Mutating a nanobody against a YmaF family protein

A cysteine on a β-strand, small and fairly hydrophobic, was the most distinctive residue of the site considered here. The target was a YmaF family protein from Desulfosporinus, and the binder was a nanobody (VHH). All structures and binding effects were predicted rather than measured, and may be mistaken.

Target sequence: MRTGLTHVHSFSFVTSVNDQHSHTIAGQTSLGAAYGVSHVHCYKGTTSWNSGHVHYYSNITGPAIYLADGSHVHCHRGTTAMENNHSHSYCGTDYPSC

Starting nanobody: QVQLVETGGGLVQPGGSLRLSCTASGFTSDYELMTWYRQAPGKQRELVAVIFTDDDTANYTDSVRGRFTISRDNTKNMVYLQMNSLKPEDTAVYYCNVGSSESWGQGTQVTVSS

This is the structural model for those sequences.
């Protein structure tokens, strides 16, 4: 029987506006990692291309937030890597998974 | 089926350093992640650091970011945790894990005490 760590979440959300533009952060997380009585996921990638560049990102989500239907989501929060002398913050929720 | 052996723990003073090692064996598949966890007395096991096995991208919880470094050797079966600027709050038994394995080693005790 699985413990709920063999799934991933898709995500797509927009960064903060900085230097008069923003980027989309979209992708798929890693499989789950144990975190107390809950779990988290790791993620990495590059943003969408905008204004001549992309930004790298990598982080760990918050713990599972369960929805009324029994599925769950995780919060993604952080700051992208610096590129062209700026970075972007982000704060978003991924798509539900079970 | 996975066997995990953690070594390198010990007693150090605040501000000191330790390097933990983990050997994983008894598996036949690739793992996406290798991880370090820790558990202090009376607390739940918490994630410390992760490393992606395809390109060694690493990430850390906020409490250790900038002080700890996770790494791997050239084989896929060893993972390390370099711990610098140790604080009493880092006192715990440290465990490694691979993928979503439900098997755990005995861990290695790290004690940071003045």
């Amino acid at each position: 029987m699985r413990t709920g760590l063999t799934h991933v979440h898709s995500f797509s959300f927009v960064t903060s506006v900085n230097d008069q533009h923003s980027h989309t952060i979209a992708g798929q997380t890693s499989l789950g990692a144990a975190y107390g009585v809950s779990h988290v996921h790791c993620y990495k990638g590059t943003t969408s291309w905008n204004s001549g560049h992309v930004h790298y990102y990598s982080n760990i989500t918050g713990p599972a937030i369960y929805l009324a239907d029994g599925s769950h989501v995780h919060c993604h929060r952080g700051t992208t890597a610096m590129e062209n002398n700026h970075s972007h913050s982000y704060c978003g929720t991924d798509y539900p998974s079970c | 089926q996975v066997q995990l052996v953690e070594t390198g723990g010990g007693l150090v003073q605040p501000g000191g350093s330790l390097r933990l090692s983990c050997t994983a064996s008894g598996f036949t598949s690739d793992y996406e992640l290798m991880t370090w966890y820790r558990q202090a007395p009376g607390k739940q096991r918490e994630l410390v650091a992760v490393i992606f096995t395809d390109d060694d991208t690493a990430n850390y919880t906020d409490s250790v970011r900038g002080r700890f470094t996770i790494s791997r050797d050239n084989t896929k079966n060893m993972v390390y945790l370099q711990m610098n600027s140790l604080k009493p709050e880092d006192t715990a038994v440290y465990y490694c894990n691979v993928g979503s394995s439900e098997s755990w080693g005995q861990g290695t005790q790290v004690t940071v005490s003045s």

Numbering ran sequentially along each chain and followed no antibody scheme. Every mutation was in the binder, and each variant was made from, and compared with, the best design so far. At first this was the starting nanobody, which could not be placed reliably on the target.

E32→Q, in CDR1, left the modelled interaction about the same. It removed a negative charge while keeping the side chain's size. Neither version had a dependable pose, so there were no contacts to compare, and the glutamate stayed.

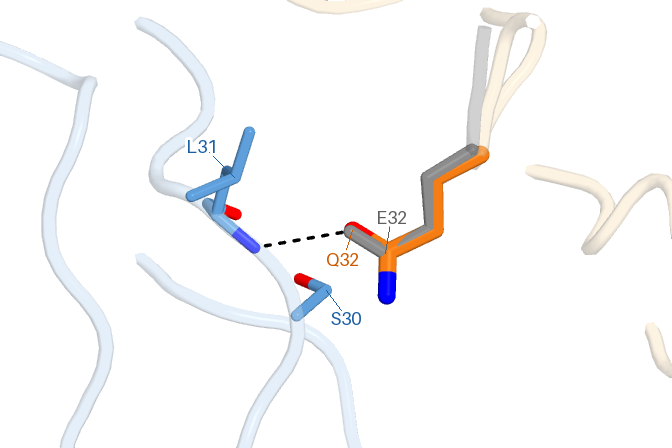
Binder E32→Q with target S30 and L31, showing the old side chain in gray, the new one in orange and the target residues in blue. Throughout, dashed lines are the polar contacts of just the one model drawn; a bond that most other predictions lack is treated as absent in the text.

F52→Y, in CDR2, was neither favored nor disfavored by the calculation. Adding a hydroxyl to the ring left the binder's placement just as unresolved, and the mutation was not kept.

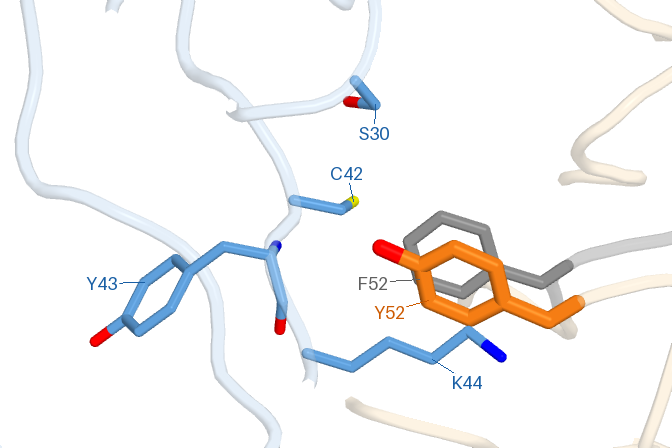
Binder F52→Y with target S30, C42, Y43 and K44.

N59→D, also in CDR2, was computed to be unfavorable. Aspartate has nearly the shape of asparagine, but it carries a charge and its side chain cannot donate a hydrogen bond. Without a reliable pose, the loss could not be traced to any contact.

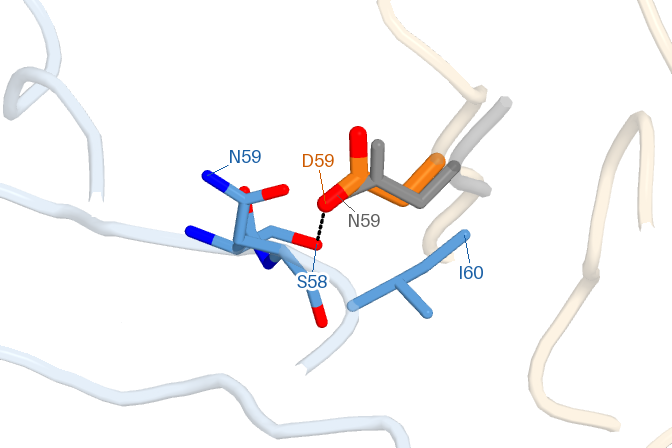
Binder N59→D with target S58, N59 and I60.

With D55→W, the modelled interaction got weaker. A small acid in CDR2 became the largest aromatic residue. The pose remained uncertain, leaving it unclear whether the lost charge or the added bulk mattered.

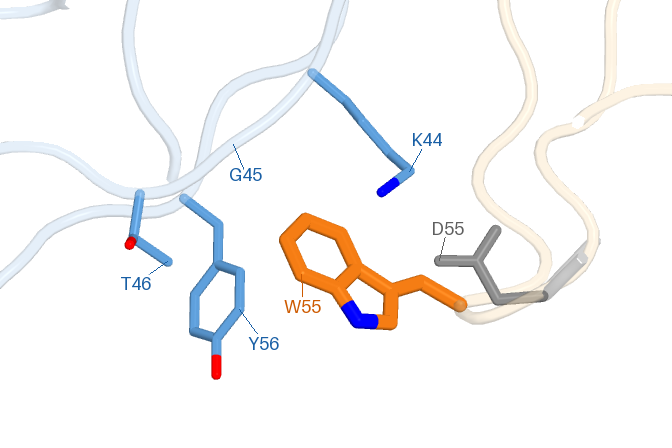
Binder D55→W with target K44, G45, T46 and Y56.

L33→Y + F52→S + D55→Y was inferior by the score. It put a tyrosine into each of CDR1 and CDR2 and removed the ring at position 52. No trustworthy pose emerged, and the three effects could not be separated.

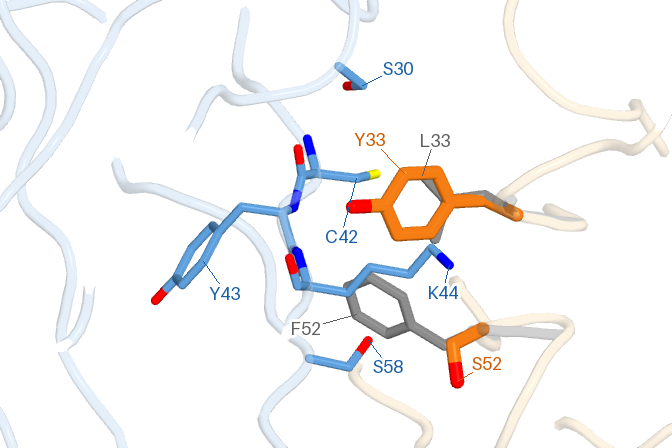
Binder L33→Y + F52→S, with the old binder laid onto the new pose, beside target S30, C42, Y43, K44 and S58.

F52→W was favored by the calculation and became the best design so far. The binder now had a credible pose, in which W52 lay against target S30, C42, Y43 and K44. Neither phenylalanine nor tyrosine had achieved this, so an aromatic ring alone was apparently not enough. The broader indole probably covered more of the strand, from the cysteine to the hydrocarbon stem of the lysine.

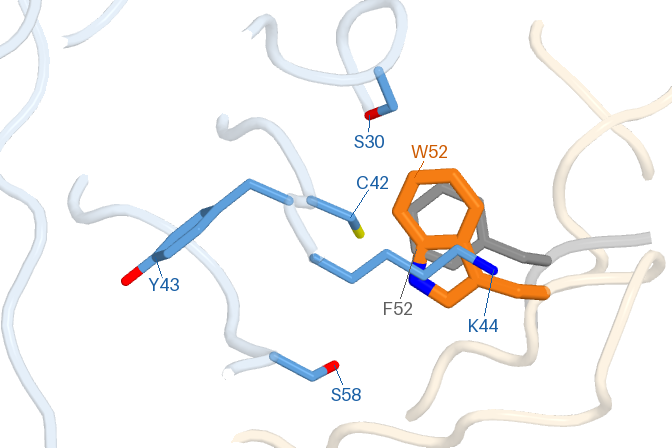
Binder F52→W with target S30, C42, Y43, K44 and S58.

Built on the W52 design, T57→A + N59→S + S100→I was computed to be unfavorable. Binder N59 had hydrogen-bonded to both the backbone and side chain of target S58 and rested against target S58, N59 and I60. Binder T57 in CDR2 had only grazed target K44 and S58, as S100 in CDR3 had grazed target L31 and G32. The variant had no reliable pose. Serine may have been too short to replace the asparagine's bonds, but that mutation was not tested alone.

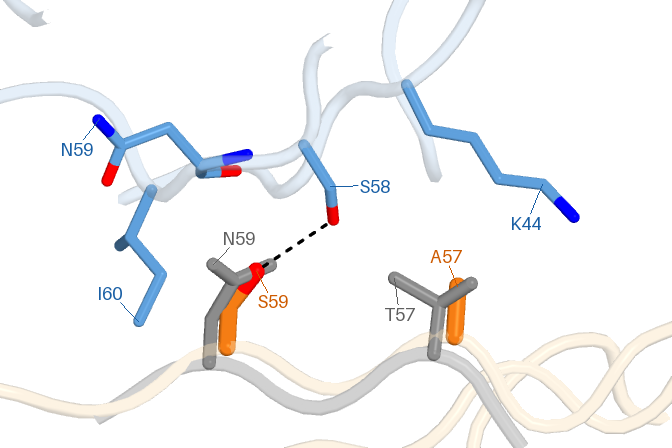
Binder T57→A + N59→S with target K44, S58, N59 and I60.

The calculation disfavored E102→K, a charge reversal in CDR3. The glutamate had made no persistent contact, yet with lysine the pose became uncertain. Direct contacts did not explain this, although longer-range repulsion from a positive residue such as target R2 was one possibility.

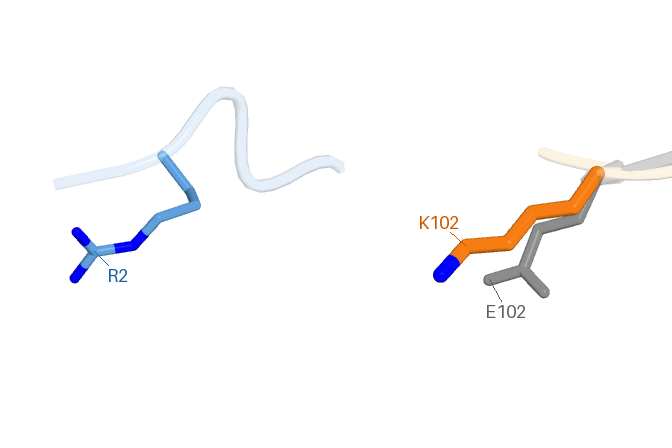
Binder E102→K with target R2.

L33→A made the modelled interaction much weaker. This CDR1 leucine had sat against target S30 and C42, both also touched by binder W52, and with alanine the binder could no longer be placed. The two large side chains probably formed a single hydrophobic cover over the cysteine, which a methyl group could not complete.

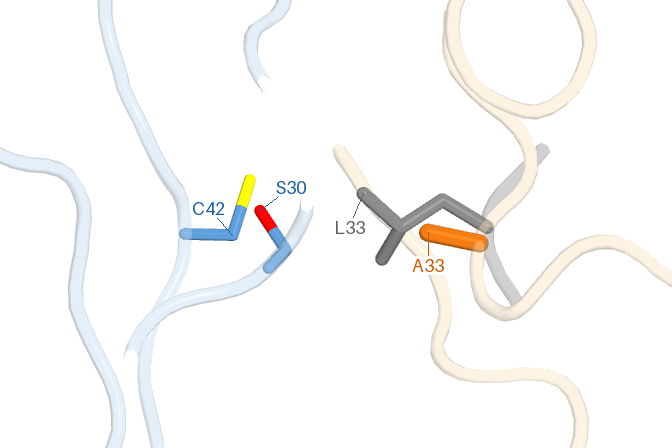
Binder L33→A with target S30 and C42.

S100→E was about level by the score and was not carried forward. The serine had brushed target L31 and G32, while the longer glutamate brushed target L5, T6 and L31. Trading one set of marginal contacts for another seemed to matter little.

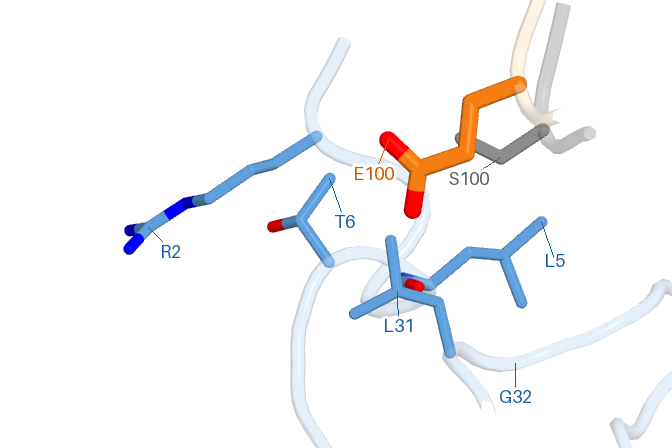
Binder S100→E with target R2, L5, T6, L31 and G32.

T57→F was disfavored by the calculation. The threonine had made only light contact with target K44 and S58, and with phenylalanine there was no dependable pose. The ring may have been too bulky, or the threonine's hydroxyl and branched shape may have been useful in themselves.

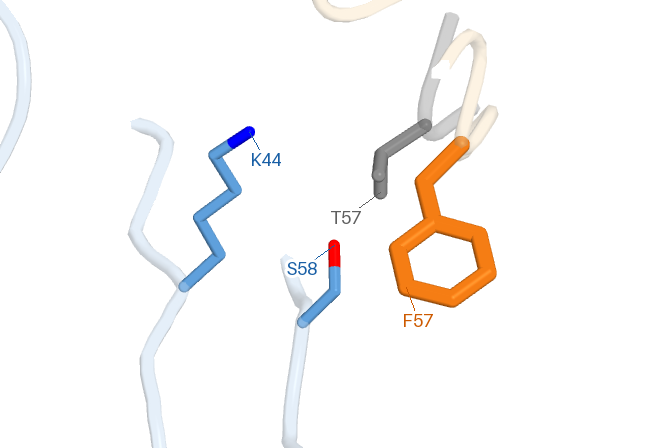
Binder T57→F with target K44 and S58.

V50→T, in CDR2, was computed to be roughly neutral. Threonine, nearly identical to valine in shape, kept the contact with target C42, although binder framework residue L47 lost its contact with target I60. The position appeared to tolerate a hydroxyl without profiting from it, and valine stayed.

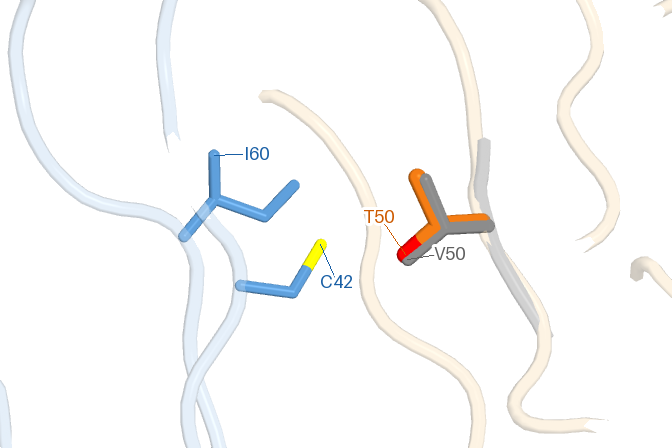
Binder V50→T with target C42 and I60.

T57→A on its own was inferior by the score. The slight contacts with target K44 and S58 again gave way to an unresolved pose, so this mutation could have contributed to the earlier triple variant's loss. With both a smaller and a larger nonpolar residue disfavored, threonine probably offered polarity or support for the local backbone that its sparse contacts did not reveal.

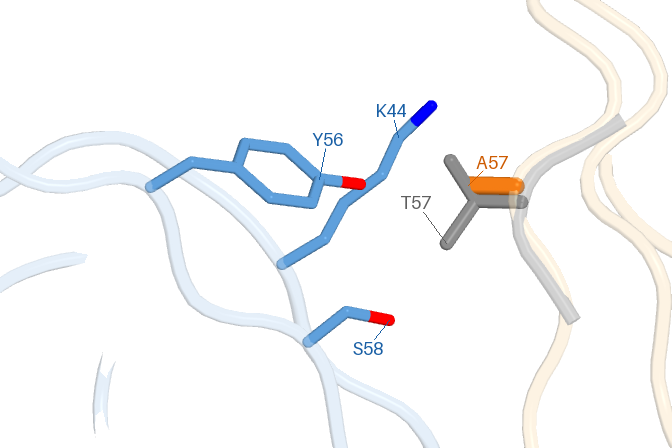
Binder T57→A with target K44, Y56 and S58.

With L33→F, the modelled interaction got stronger, and F33 joined W52 in the best design so far. Phenylalanine kept the leucine's contacts with target S30 and C42 and also reached target A33. Elsewhere, binder E102 settled against target L5, while binder L47 lost touch with target I60. Taken with the alanine result, this suggested that more nonpolar surface suited the patch around the cysteine.

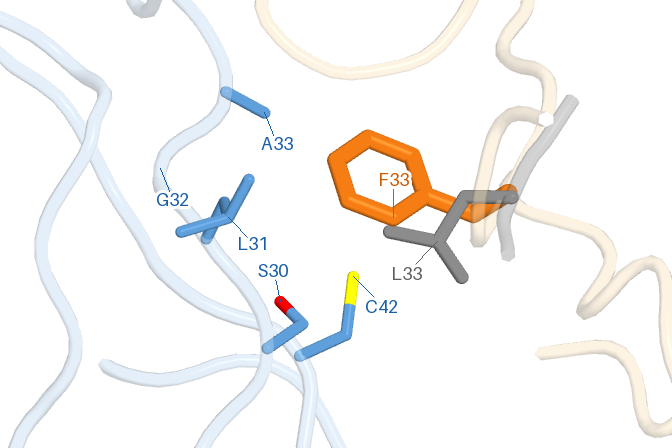
Binder L33→F with target S30, L31, G32, A33 and C42.

D55→G + G99→P + S100→G was strongly disfavored by the calculation. Binder D55 had formed a salt bridge with target K44, whereas glycine there made no lasting contact. In CDR3, P99 leaned on target L31, where G99 had only skimmed target G32 and A33. Binder S100 had touched target L5 and hydrogen-bonded to the backbones of target L5 and G32, while G100 made just a backbone-to-backbone bond with G32.

Unmutated binder residues were affected too. E32 lost its hydrogen bond to the backbone of target L31, W52 its contact with target S30, and N59 its bond to the side chain of target S58. The missing salt bridge and altered loop geometry were both plausible causes, since glycine loosens a backbone and proline restricts it, but no single mutation could be blamed.

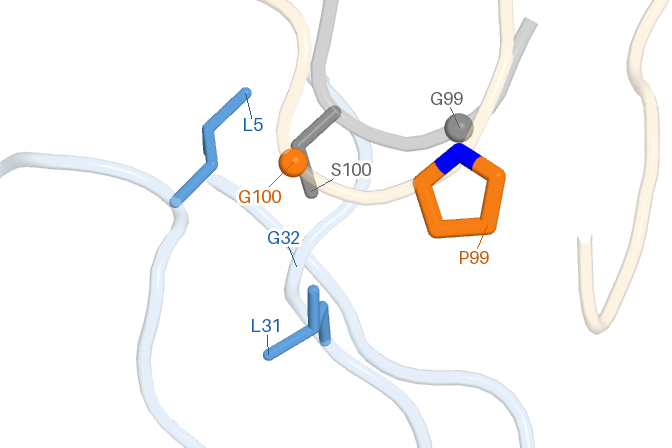
Binder G99→P + S100→G with target L5, L31 and G32.

F33→Y was computed to be highly unfavorable. The phenylalanine had nestled against target S30, A33 and C42, and with one added hydroxyl the binder had no reliable placement. That hydroxyl probably either lacked room or would have been buried without a hydrogen-bonding partner. Either reading fitted a position where leucine was workable and alanine too small.

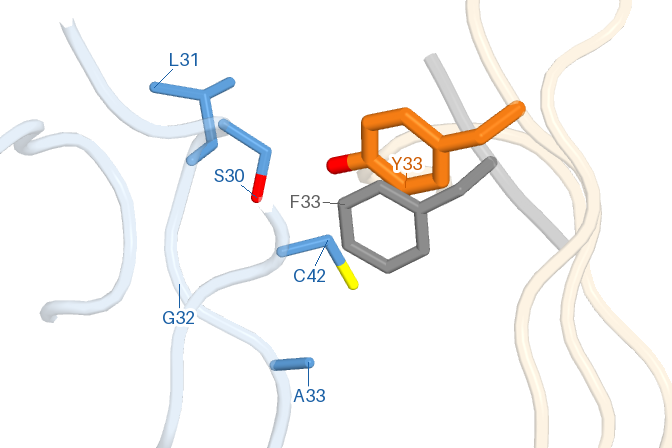
Binder F33→Y with target S30, L31, G32, A33 and C42.

V50→I + D56→G + S100→E was superior by the score and was kept. Binder I50 touched target C42 and I60, as the valine had in this background, and binder L47 regained its contact with target I60. Position 56 in CDR2 had no steady contact before or after. Binder E100 gave up the serine's hydrogen bonds to the target backbone and lay along target L5 and L31. Isoleucine may have filled space better, or glycine may have eased a turn, but neither was tested alone. S100→E had been neutral by itself before F33 was present, so the gain could be assigned only to the set.

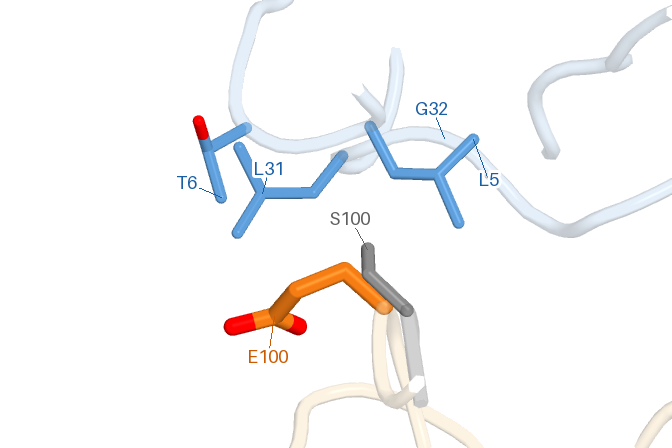
Binder S100→E with target L5, T6, L31 and G32.

This variant was the best design overall, carrying L33→F + V50→I + F52→W + D56→G + S100→E. It was far superior to the starting nanobody by the score, and its interface was predicted with moderate confidence.

Final nanobody: QVQLVETGGGLVQPGGSLRLSCTASGFTSDYEFMTWYRQAPGKQRELVAIIWTDDGTANYTDSVRGRFTISRDNTKNMVYLQMNSLKPEDTAVYYCNVGESESWGQGTQVTVSS

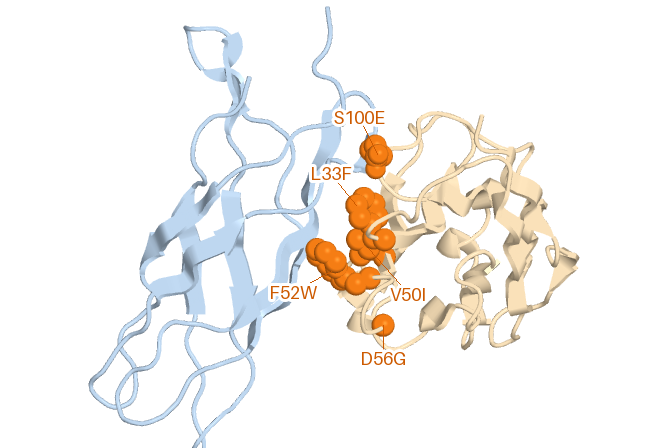
The whole final complex, with the target in pale blue, the binder in pale orange and the side chains that differ from the start as orange spheres.

Above all, the predictions favored a close-fitting hydrophobic cover over target C42 and its neighbors. Tryptophan at binder position 52 and phenylalanine at 33 each helped as single mutations, and tyrosine matched neither. Position 50 completed the cover and was more forgiving, accepting the β-branched residues valine, threonine and isoleucine.

Around that center, the predictions favored polar side chains matched to the target. In the final model, binder T57 hydrogen-bonded to target Y56 and binder N59 to target S58. Binder D54 and D55 formed salt bridges with target K44, and binder E102 formed one with target R2 while joining E100 against target L5. Binder E32 bonded to the backbone of target L31. The framework also took part, although it was never mutated: binder Y37, Q44 and R45 bonded to the backbone of target A34, V37 and G36 respectively, and binder L47 lay against target Y35 and I60.

The binder changes to avoid, by these predictions, were alanine or tyrosine at 33, nonpolar replacements for T57, aspartate at 59, a positive charge at 102 and, less cleanly isolated, loss of the acid at 55.